Reading an antibody interface on leukocyte cell-derived chemotaxin 2

The antibody Fv studied here covers a surface of leukocyte cell-derived chemotaxin 2 made largely of loops, bordered by short helices and strands. No affinity was measured for any design: the structures and outcomes are all computed predictions.

The target sequence: MLLWWWWCLSQGRTHQGLDIVCADGSTVYAPFDVVLNGVLTVYGNPSTAQRIINTGINLQGEGLCFKLFYVSPVQTSGLIRKGQKIGTMLPMQRTYPGITSHVHVQMCDKSDPTRYF

The starting antibody: VH: EVQLVESGAEVKKPGASVKVSCKASGYLNTYDSIHWVRQAPGQRLEWMGWIDFYLGETKYSQKFQDRVTITRDTSASTAYMELSSLRSEDTAIYYCARARVSPDPSGLPPFLTPLDYWGQGTLVTVSS VL: QSALTQPASVSGSPGQSITISCTGTSSMDIDYYSLSWFQQHPGKAPKLMLYDGSKRASGVSSRFSGSKSGNTASLTISGLQAEDEADYYCSSVDENNGYVFGGGTKLTVL

In silico complex, binder last:
């Protein structure tokens, strides 16, 4: 099944989540109706450089619980409909010169999220 | 753990091009990048650009973007830097260096070790 | 032109402590970006000493420490030894998501 993130190419794999290639500053859209369940902090003790990408969002949708990392959300809670803006990709390449920027997706239970994206 | 081995010294005439290779004799992971940095005699270090070794994305310094091309061959574990339209002021030692974003065992976002391994340097001399 | 300013040289005697400064400009704010320090002996490639301002690279002596205050970072070398005589460069992320290096500081151990 094709993923709805065609502006962000999927780079499947790793045992802890999925990296979806996405340019710095890109808009992230909901692939289905989601409920935002609060922001998350990526790093417990961030460097100054890490502070600029230190945000993510907890969300639920389609009966599943997800975490998105490196996204500045439009709101901290509530419903966002399929196709509407969740947030903006944070500037990962400023923190990590040499990285290809991506959104990191993790299931709340640490299972492989690939089939849902 | 990794060594970066560069190609040998080059002598070029103005207007020519040079292509320097940088072979990694060890494991490179999916978040490793190769950076190119040059140093003219008696001068400071000058960053030229990087390549994401796994995915091939490049970024170039504004000063060099019109003359530099960085590529890689993943099967040979080798990065390349090509500088065209050479001038006498391009006489310098050209280094490759690795930046690593190390995987976190918990799957949390990675952390960076910048420019932790360097090649031995490649002297490029541009003379008439 | 470099956006990171370092003194051209510093000197000290064996056993003393010295500090090398690195100051950003209005276009290069080192409080916003991580700073790295490199040591370079003559004829050798640079060696990463500190990154993220104060974290020591693997195998680097605790005699090397880093700090920053405002738009100035400092490398401090305590217990100076003859092998510390080298050029020292600071580096930070530039506006093109790459690196910029300071002009370098020559450390002489007298």
């Amino acid at each position: 099944m094709l993923l709805w993130w065609w502006w962000c190419l999927s780079q499947g794999r790793t045992h802890q989540g999925l990296d979806i290639v996405c340019a710095d500053g890109s808009t992230v859209y909901a692939p289905f109706d989601v409920v935002l369940n609060g922001v998350l902090t990526v790093y417990g003790n961030p460097s100054t450089a890490q502070r600029i990408i230190n945000t993510g969002i907890n969300l639920q949708g389609e009966g599943l619980c997800f975490k998105l990392f490196y996204v500045s959300p439009v709101q901290t809670s509530g419903l966002i409909r399929k196709g509407q803006k969740i947030g903006t990709m944070l500037p990962m390449q400023r923190t990590y010169p040499g990285i290809t920027s991506h959104v990191h997706v993790q299931m709340c239970d640490k299972s492989d999220p690939t089939r849902y994206f | 753990e990794v060594q970066l081995v560069e190609s040998g010294a080059e002598v070029k005439k103005p207007g020519a091009s040079v292509k320097v290779s940088c072979k990694a004799s060890g494991y490179l992971n999916t978040y490793d990048s190769i950076h190119w940095v040059r140093q003219a005699p008696g001068q400071r270090l000058e960053w030229m650009g990087w390549i994401d070794f796994y995915l091939g994305e490049t970024k170039y310094s504004q000063k060099f973007q019109d003359r530099v091309t960085i590529t890689r061959d993943t099967s040979a574990s080798t990065a390349y830097m090509e500088l065209s339209s050479l001038r006498s002021e391009d006489t310098a030692i050209y280094y490759c260096a690795r930046a690593r974003v190390s995987p976190d065992p918990s799957g949390l976002p990675p952390f960076l070790t910048p420019l932790d391994y360097w090649g031995q340097g490649t002297l490029v001399t541009v003379s008439s | 032109q470099s956006a990171l300013t370092q003194p051209a040289s510093v000197s000290g005697s064996p056993g003393q402590s010295i500090t090398i400064s690195c100051t950003g400009t209005s276009s290069m704010d080192i409080d916003y970006y991580s700073l790295s320090w490199f040591q370079q002996h003559p004829g050798k490639a640079p060696k990463l000493m500190l990154y993220d301002g104060s974290k020591r690279a693997s195998g680097v002596s605790s005699r090397f420490s880093g700090s920053k205050s405002g738009n100035t970072a400092s490398l401090t070398i305590s217990g100076l030894q003859a092998e510390d005589e080298a050029d020292y460069y600071c580096s930070s992320v530039d506006e093109n998501n790459g690196y910029v290096f300071g002009g370098g500081t020559k450390l002489t151990v007298l």

Numbering runs sequentially along each chain, not by an antibody scheme. Residues marked heavy or light belong to the antibody, and unmarked ones to the target. Each trial mutates the best design so far, called the reference, and is compared with it.

1. What happens with heavy Y31->H/A99->N/L112->Y? Heavy Y31 in CDR-H1 hydrogen-bonds to D19 and lies against I99 and H102. In CDR-H3, heavy A99 grazes P97 and heavy L112 rests on Y96. The variant is predicted to bind better and becomes the reference. Heavy H31 keeps the tyrosine's contacts, while heavy N99 and heavy Y112 both hydrogen-bond to the P97 backbone, the new ring also covering Y96 and P97. Supplying donors to that carbonyl may outweigh contacts lost elsewhere, though no mutation can be credited alone.

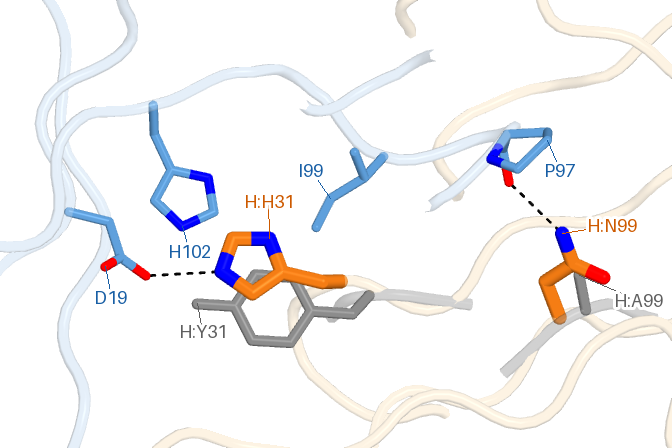
Heavy Y31->H/A99->N near D19, P97, I99 and H102, with old side chains gray, new ones orange and target residues blue. Each close-up shows one of several predicted models, with close polar atoms joined by dashes; a bond that most other predictions lack is treated as absent in the text.

2. How does light D52->P/N97->F fare? Light D52 in CDR-L2 sits against S47, and light N97 in CDR-L3 against Q93 and R94. The pair comes out far behind in the prediction and is dropped. No reliable binding arrangement emerges. Proline may distort its loop, or phenylalanine may fit poorly between polar neighbors.

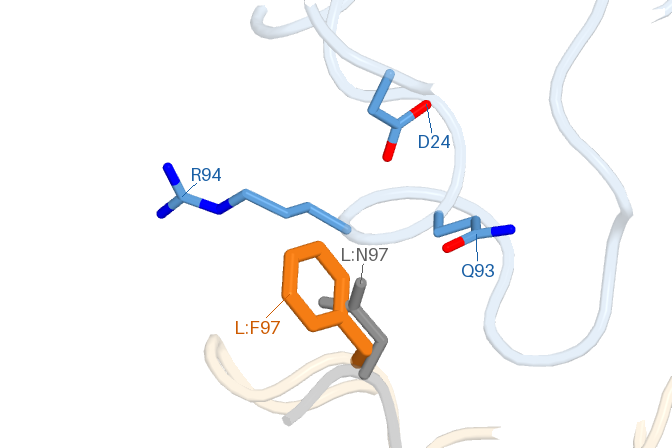
Light N97->F with D24, Q93 and R94.

3. What about heavy S33->D with light N97->Q/Y99->S? Heavy S33 in CDR-H1 contacts G98, light N97 contacts Q93 and R94, and light Y99 in CDR-L3 leans on P97. Predicted binding is greatly reduced, and the reference stands. The model cannot place this variant with confidence. Burying a charge beside G98 or removing a ring from P97 could each be costly.

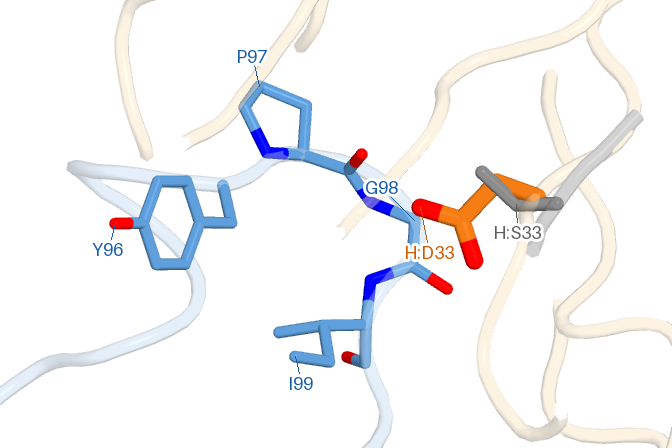
Heavy S33->D, laid onto the earlier pose, beside Y96, P97, G98 and I99.

4. What does heavy P110->D do? This CDR-H3 proline only brushes Y43, Y70 and Y96. The mutation is predicted to be helpful and is carried forward. Heavy D110 hydrogen-bonds to Q50 and Y96 through its backbone, and to Q50 through its side chain. Unlike proline, aspartate offers a backbone NH and a polar tip, which probably suits this site. The pose also shifts: heavy S33 bonds to the P97 backbone and heavy V101 meets Y96, while heavy Y112 loses its hydrogen bond.

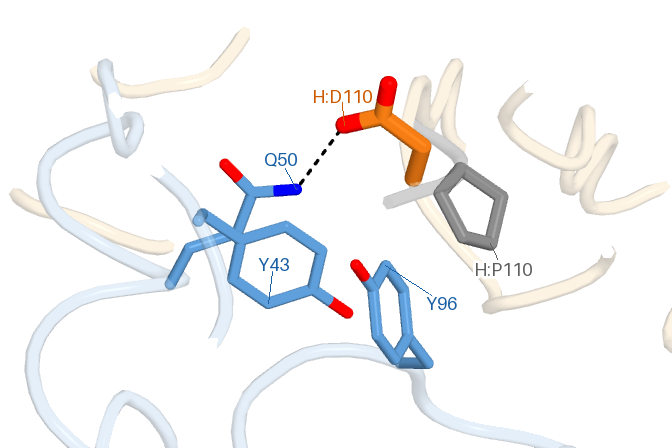
Heavy P110->D with Y43, Q50 and Y96, the old binder laid onto the new pose.

5. Where does heavy S106->F with light Y33->F/N97->D lead? Heavy S106 in CDR-H3 skims Q16, H104 and Q106, light Y33 in CDR-L1 rests on T48, and light N97 on Q93. Predicted binding is essentially unchanged, so the reference stays. Heavy F106 lies against Q16 and K110, but light F33 leaves T48. Light D97 forms a salt bridge with R94 while approaching the like charge of D24. Gains and losses may cancel.

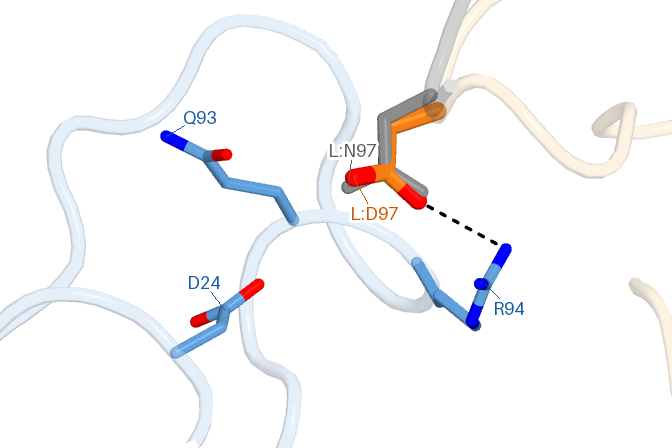
Light N97->D with D24, Q93 and R94.

6. What follows from light D31->I? This CDR-L1 aspartate forms a salt bridge with R94. The variant is expected to be a much weaker binder and is set aside. Isoleucine finds no lasting contact, the pose moves, and heavy S33 loses its contacts with P97 and the face of G98, bonding to the G98 backbone instead. A hydrocarbon cannot pair with arginine's charge, so the acid may have helped orient the antibody.

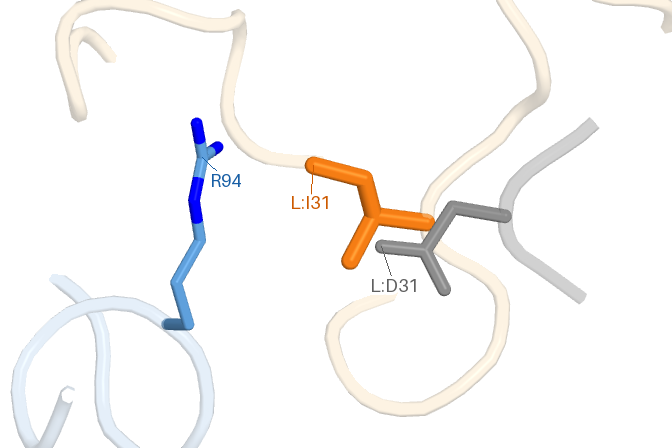
Light D31->I with R94.

7. How about heavy H31->D/G107->P/D110->F? Heavy H31 touches I99, heavy G107 in CDR-H3 has no regular partner, and heavy D110 bonds to Q50 and Y96. Together these are predicted to be very harmful, and none is kept. There is no trustworthy complex to inspect. Phenylalanine cannot make the side-chain bond to Q50, but a stiffened loop or a charge beside I99 could also be responsible.

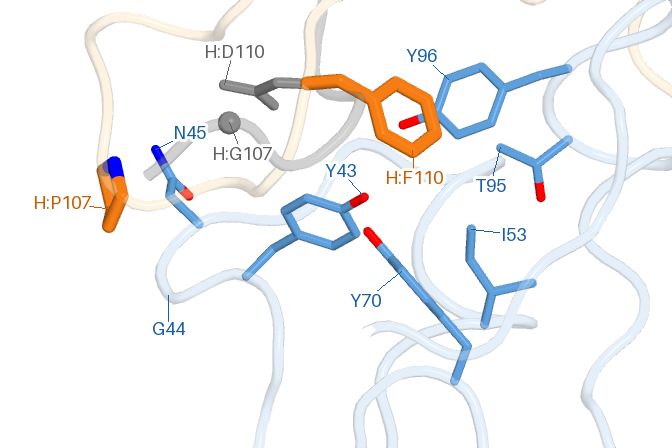
Heavy G107->P/D110->F, laid onto the earlier pose, near Y43, Y70, T95 and Y96.

8. What comes of heavy S33->Q/P105->N? Heavy S33 bonds to the P97 backbone and sits against G98, whereas heavy P105 in CDR-H3 makes no consistent contact. This variant is predicted to bind far worse and is discarded, its placement left uncertain. Both trials that enlarge heavy S33 fall far behind in the prediction, suggesting a tight space, although neither changes it alone.

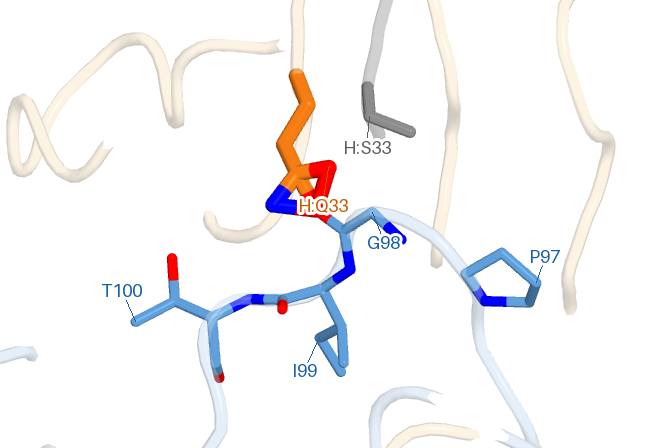
Heavy S33->Q with P97, G98, I99 and T100.

9. What of heavy T30->P/P105->D? Neither old residue, in CDR-H1 and CDR-H3 respectively, touches the target consistently. The pair comes out ahead in the prediction and becomes the reference. Heavy P30 merely grazes R13, and heavy D105 grazes Q16, so contacts do not explain the gain. Moving prolines in and out may change which shapes the loops prefer.

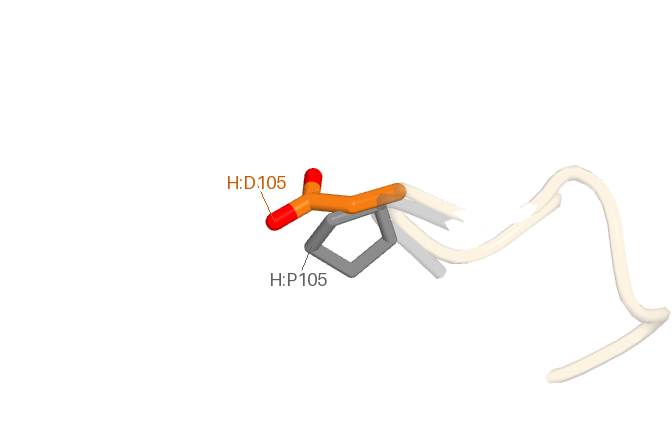
Heavy P105->D, with no target residue close enough to draw.

10. How does heavy D52->T compare? This CDR-H2 aspartate hydrogen-bonds to the backbone and side chain of T100. The mutation is predicted to be harmless but no improvement, and is not adopted. Threonine still bonds to T100 and reaches the G98 backbone, while light Y33 slips off T48. A short polar side chain seems sufficient here, charged or not.

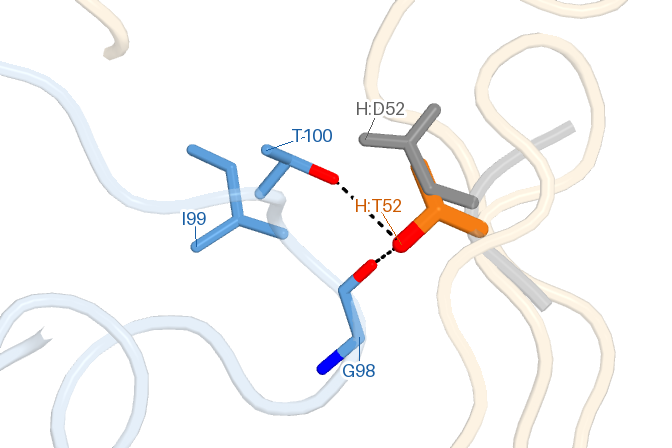
Heavy D52->T with G98, I99 and T100.

11. What happens with heavy H31->W/D52->Y? The histidine lies on I99, and the aspartate bonds to T100. Predicted binding is sharply reduced, leaving the reference in place. Heavy W31 covers I99 and H102, while heavy Y52 presses against T100 without hydrogen bonding. Losing those bonds is a plausible cause, since threonine retained bonding there, but tryptophan's bulk may contribute.

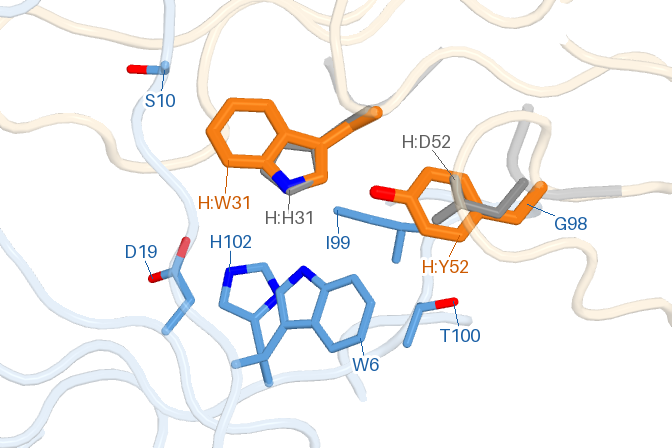
Heavy H31->W/D52->Y near D19, G98, I99, T100 and H102.

12. Where does heavy Y54->G/V101->I/S106->D land? Heavy Y54 in CDR-H2 has no steady partner, heavy V101 in CDR-H3 rests on Y96, and heavy S106 skims Q16, H104 and Q106. The variant is expected to be a weaker binder and is dropped. Heavy I101 reaches Y96 and I99, and heavy D106 pairs with K110, but heavy S33 loses its bond to P97. Glycine may loosen CDR-H2, or isoleucine may nudge the target loop.

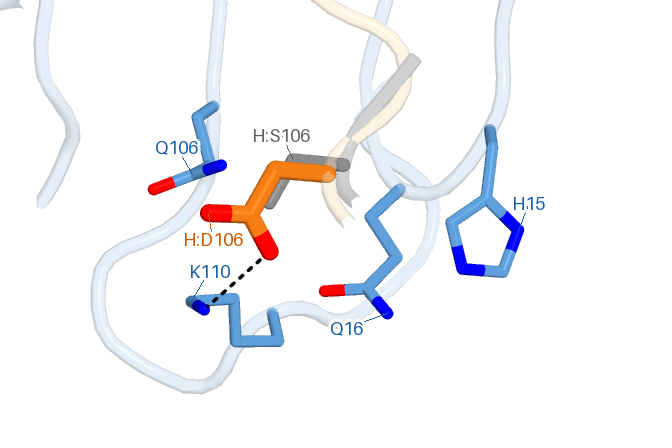
Heavy S106->D with H15, Q16, Q106 and K110.

13. And heavy D52->T/S106->D? The aspartate bonds to T100, and the serine lightly touches Q16, H104 and Q106. Predicted binding is about the same, so the reference remains. Heavy T52 again bonds to G98 and T100. Heavy D106 forms a salt bridge with K110 and a backbone hydrogen bond to H104, apparently to little effect. This points to the other mutations as the likelier trouble in trial 12.

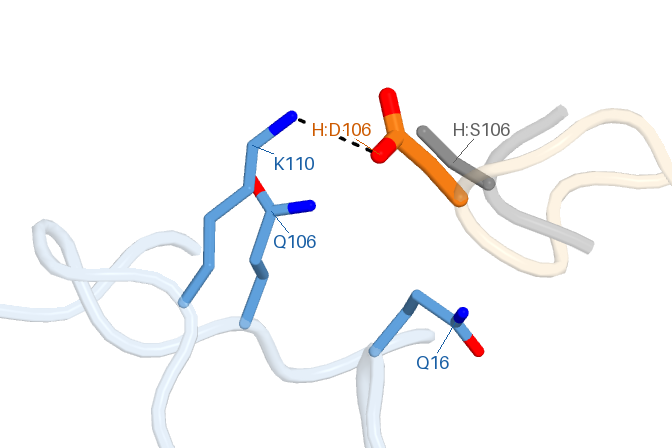
Heavy S106->D with Q16, Q106 and K110.

14. What does light D94->S do? This CDR-L3 aspartate only brushes R94. The variant is predicted to bind worse and is not kept. Serine's backbone hydrogen-bonds to R94, and light D31 regains its salt bridge there, so the contacts do not account for the loss. Negative charge near the arginine may help even without direct pairing.

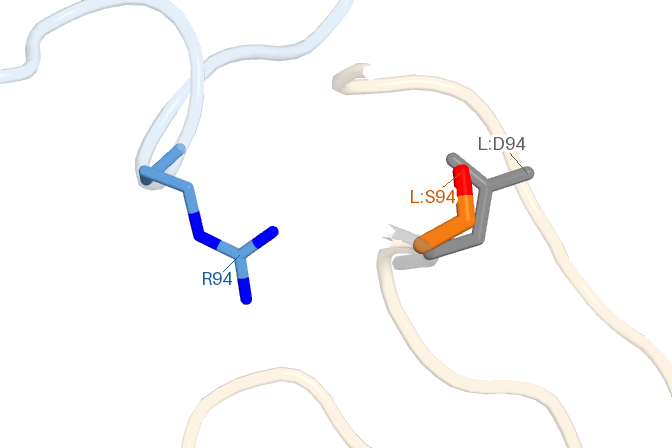
Light D94->S with R94.

The best design comes from trial 9. It carries heavy T30->P/Y31->H/A99->N/P105->D/P110->D/L112->Y with the light chain unchanged, and is expected to be a much stronger binder than the start, although confidence in its modelled interface is only moderate.

Its sequence: VH: EVQLVESGAEVKKPGASVKVSCKASGYLNPHDSIHWVRQAPGQRLEWMGWIDFYLGETKYSQKFQDRVTITRDTSASTAYMELSSLRSEDTAIYYCARNRVSPDDSGLPDFYTPLDYWGQGTLVTVSS VL: QSALTQPASVSGSPGQSITISCTGTSSMDIDYYSLSWFQQHPGKAPKLMLYDGSKRASGVSSRFSGSKSGNTASLTISGLQAEDEADYYCSSVDENNGYVFGGGTKLTVL

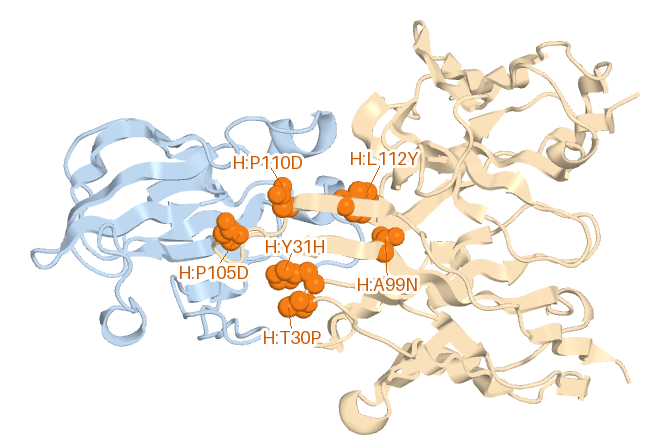
The final complex, with the target pale blue, the binder pale orange and side chains that differ from the start as orange spheres.

What does this target want? The predictions favor a close fit around Y96 through T100. Rings at heavy H35, heavy W50, heavy Y112 and light Y99 surround P97, while small polar donors at heavy S33 and heavy N99 reach its backbone. T100 suits a short hydrogen-bonding residue, aspartate or threonine, at heavy 52, supported by heavy E57. Nonpolar heavy L108 and heavy P109 cover the aromatic patch around Y70, and heavy D110 supplies polar partners for Q50 and Y96.

The predictions also favor keeping the acids at light 31 and light 94, near R94. With less certainty, because these mutations came in combinations, they argue against enlarging heavy S33 or putting aromatic bulk at heavy 52, heavy 110 or light 97. Added contacts around K110 bring no clear predicted gain.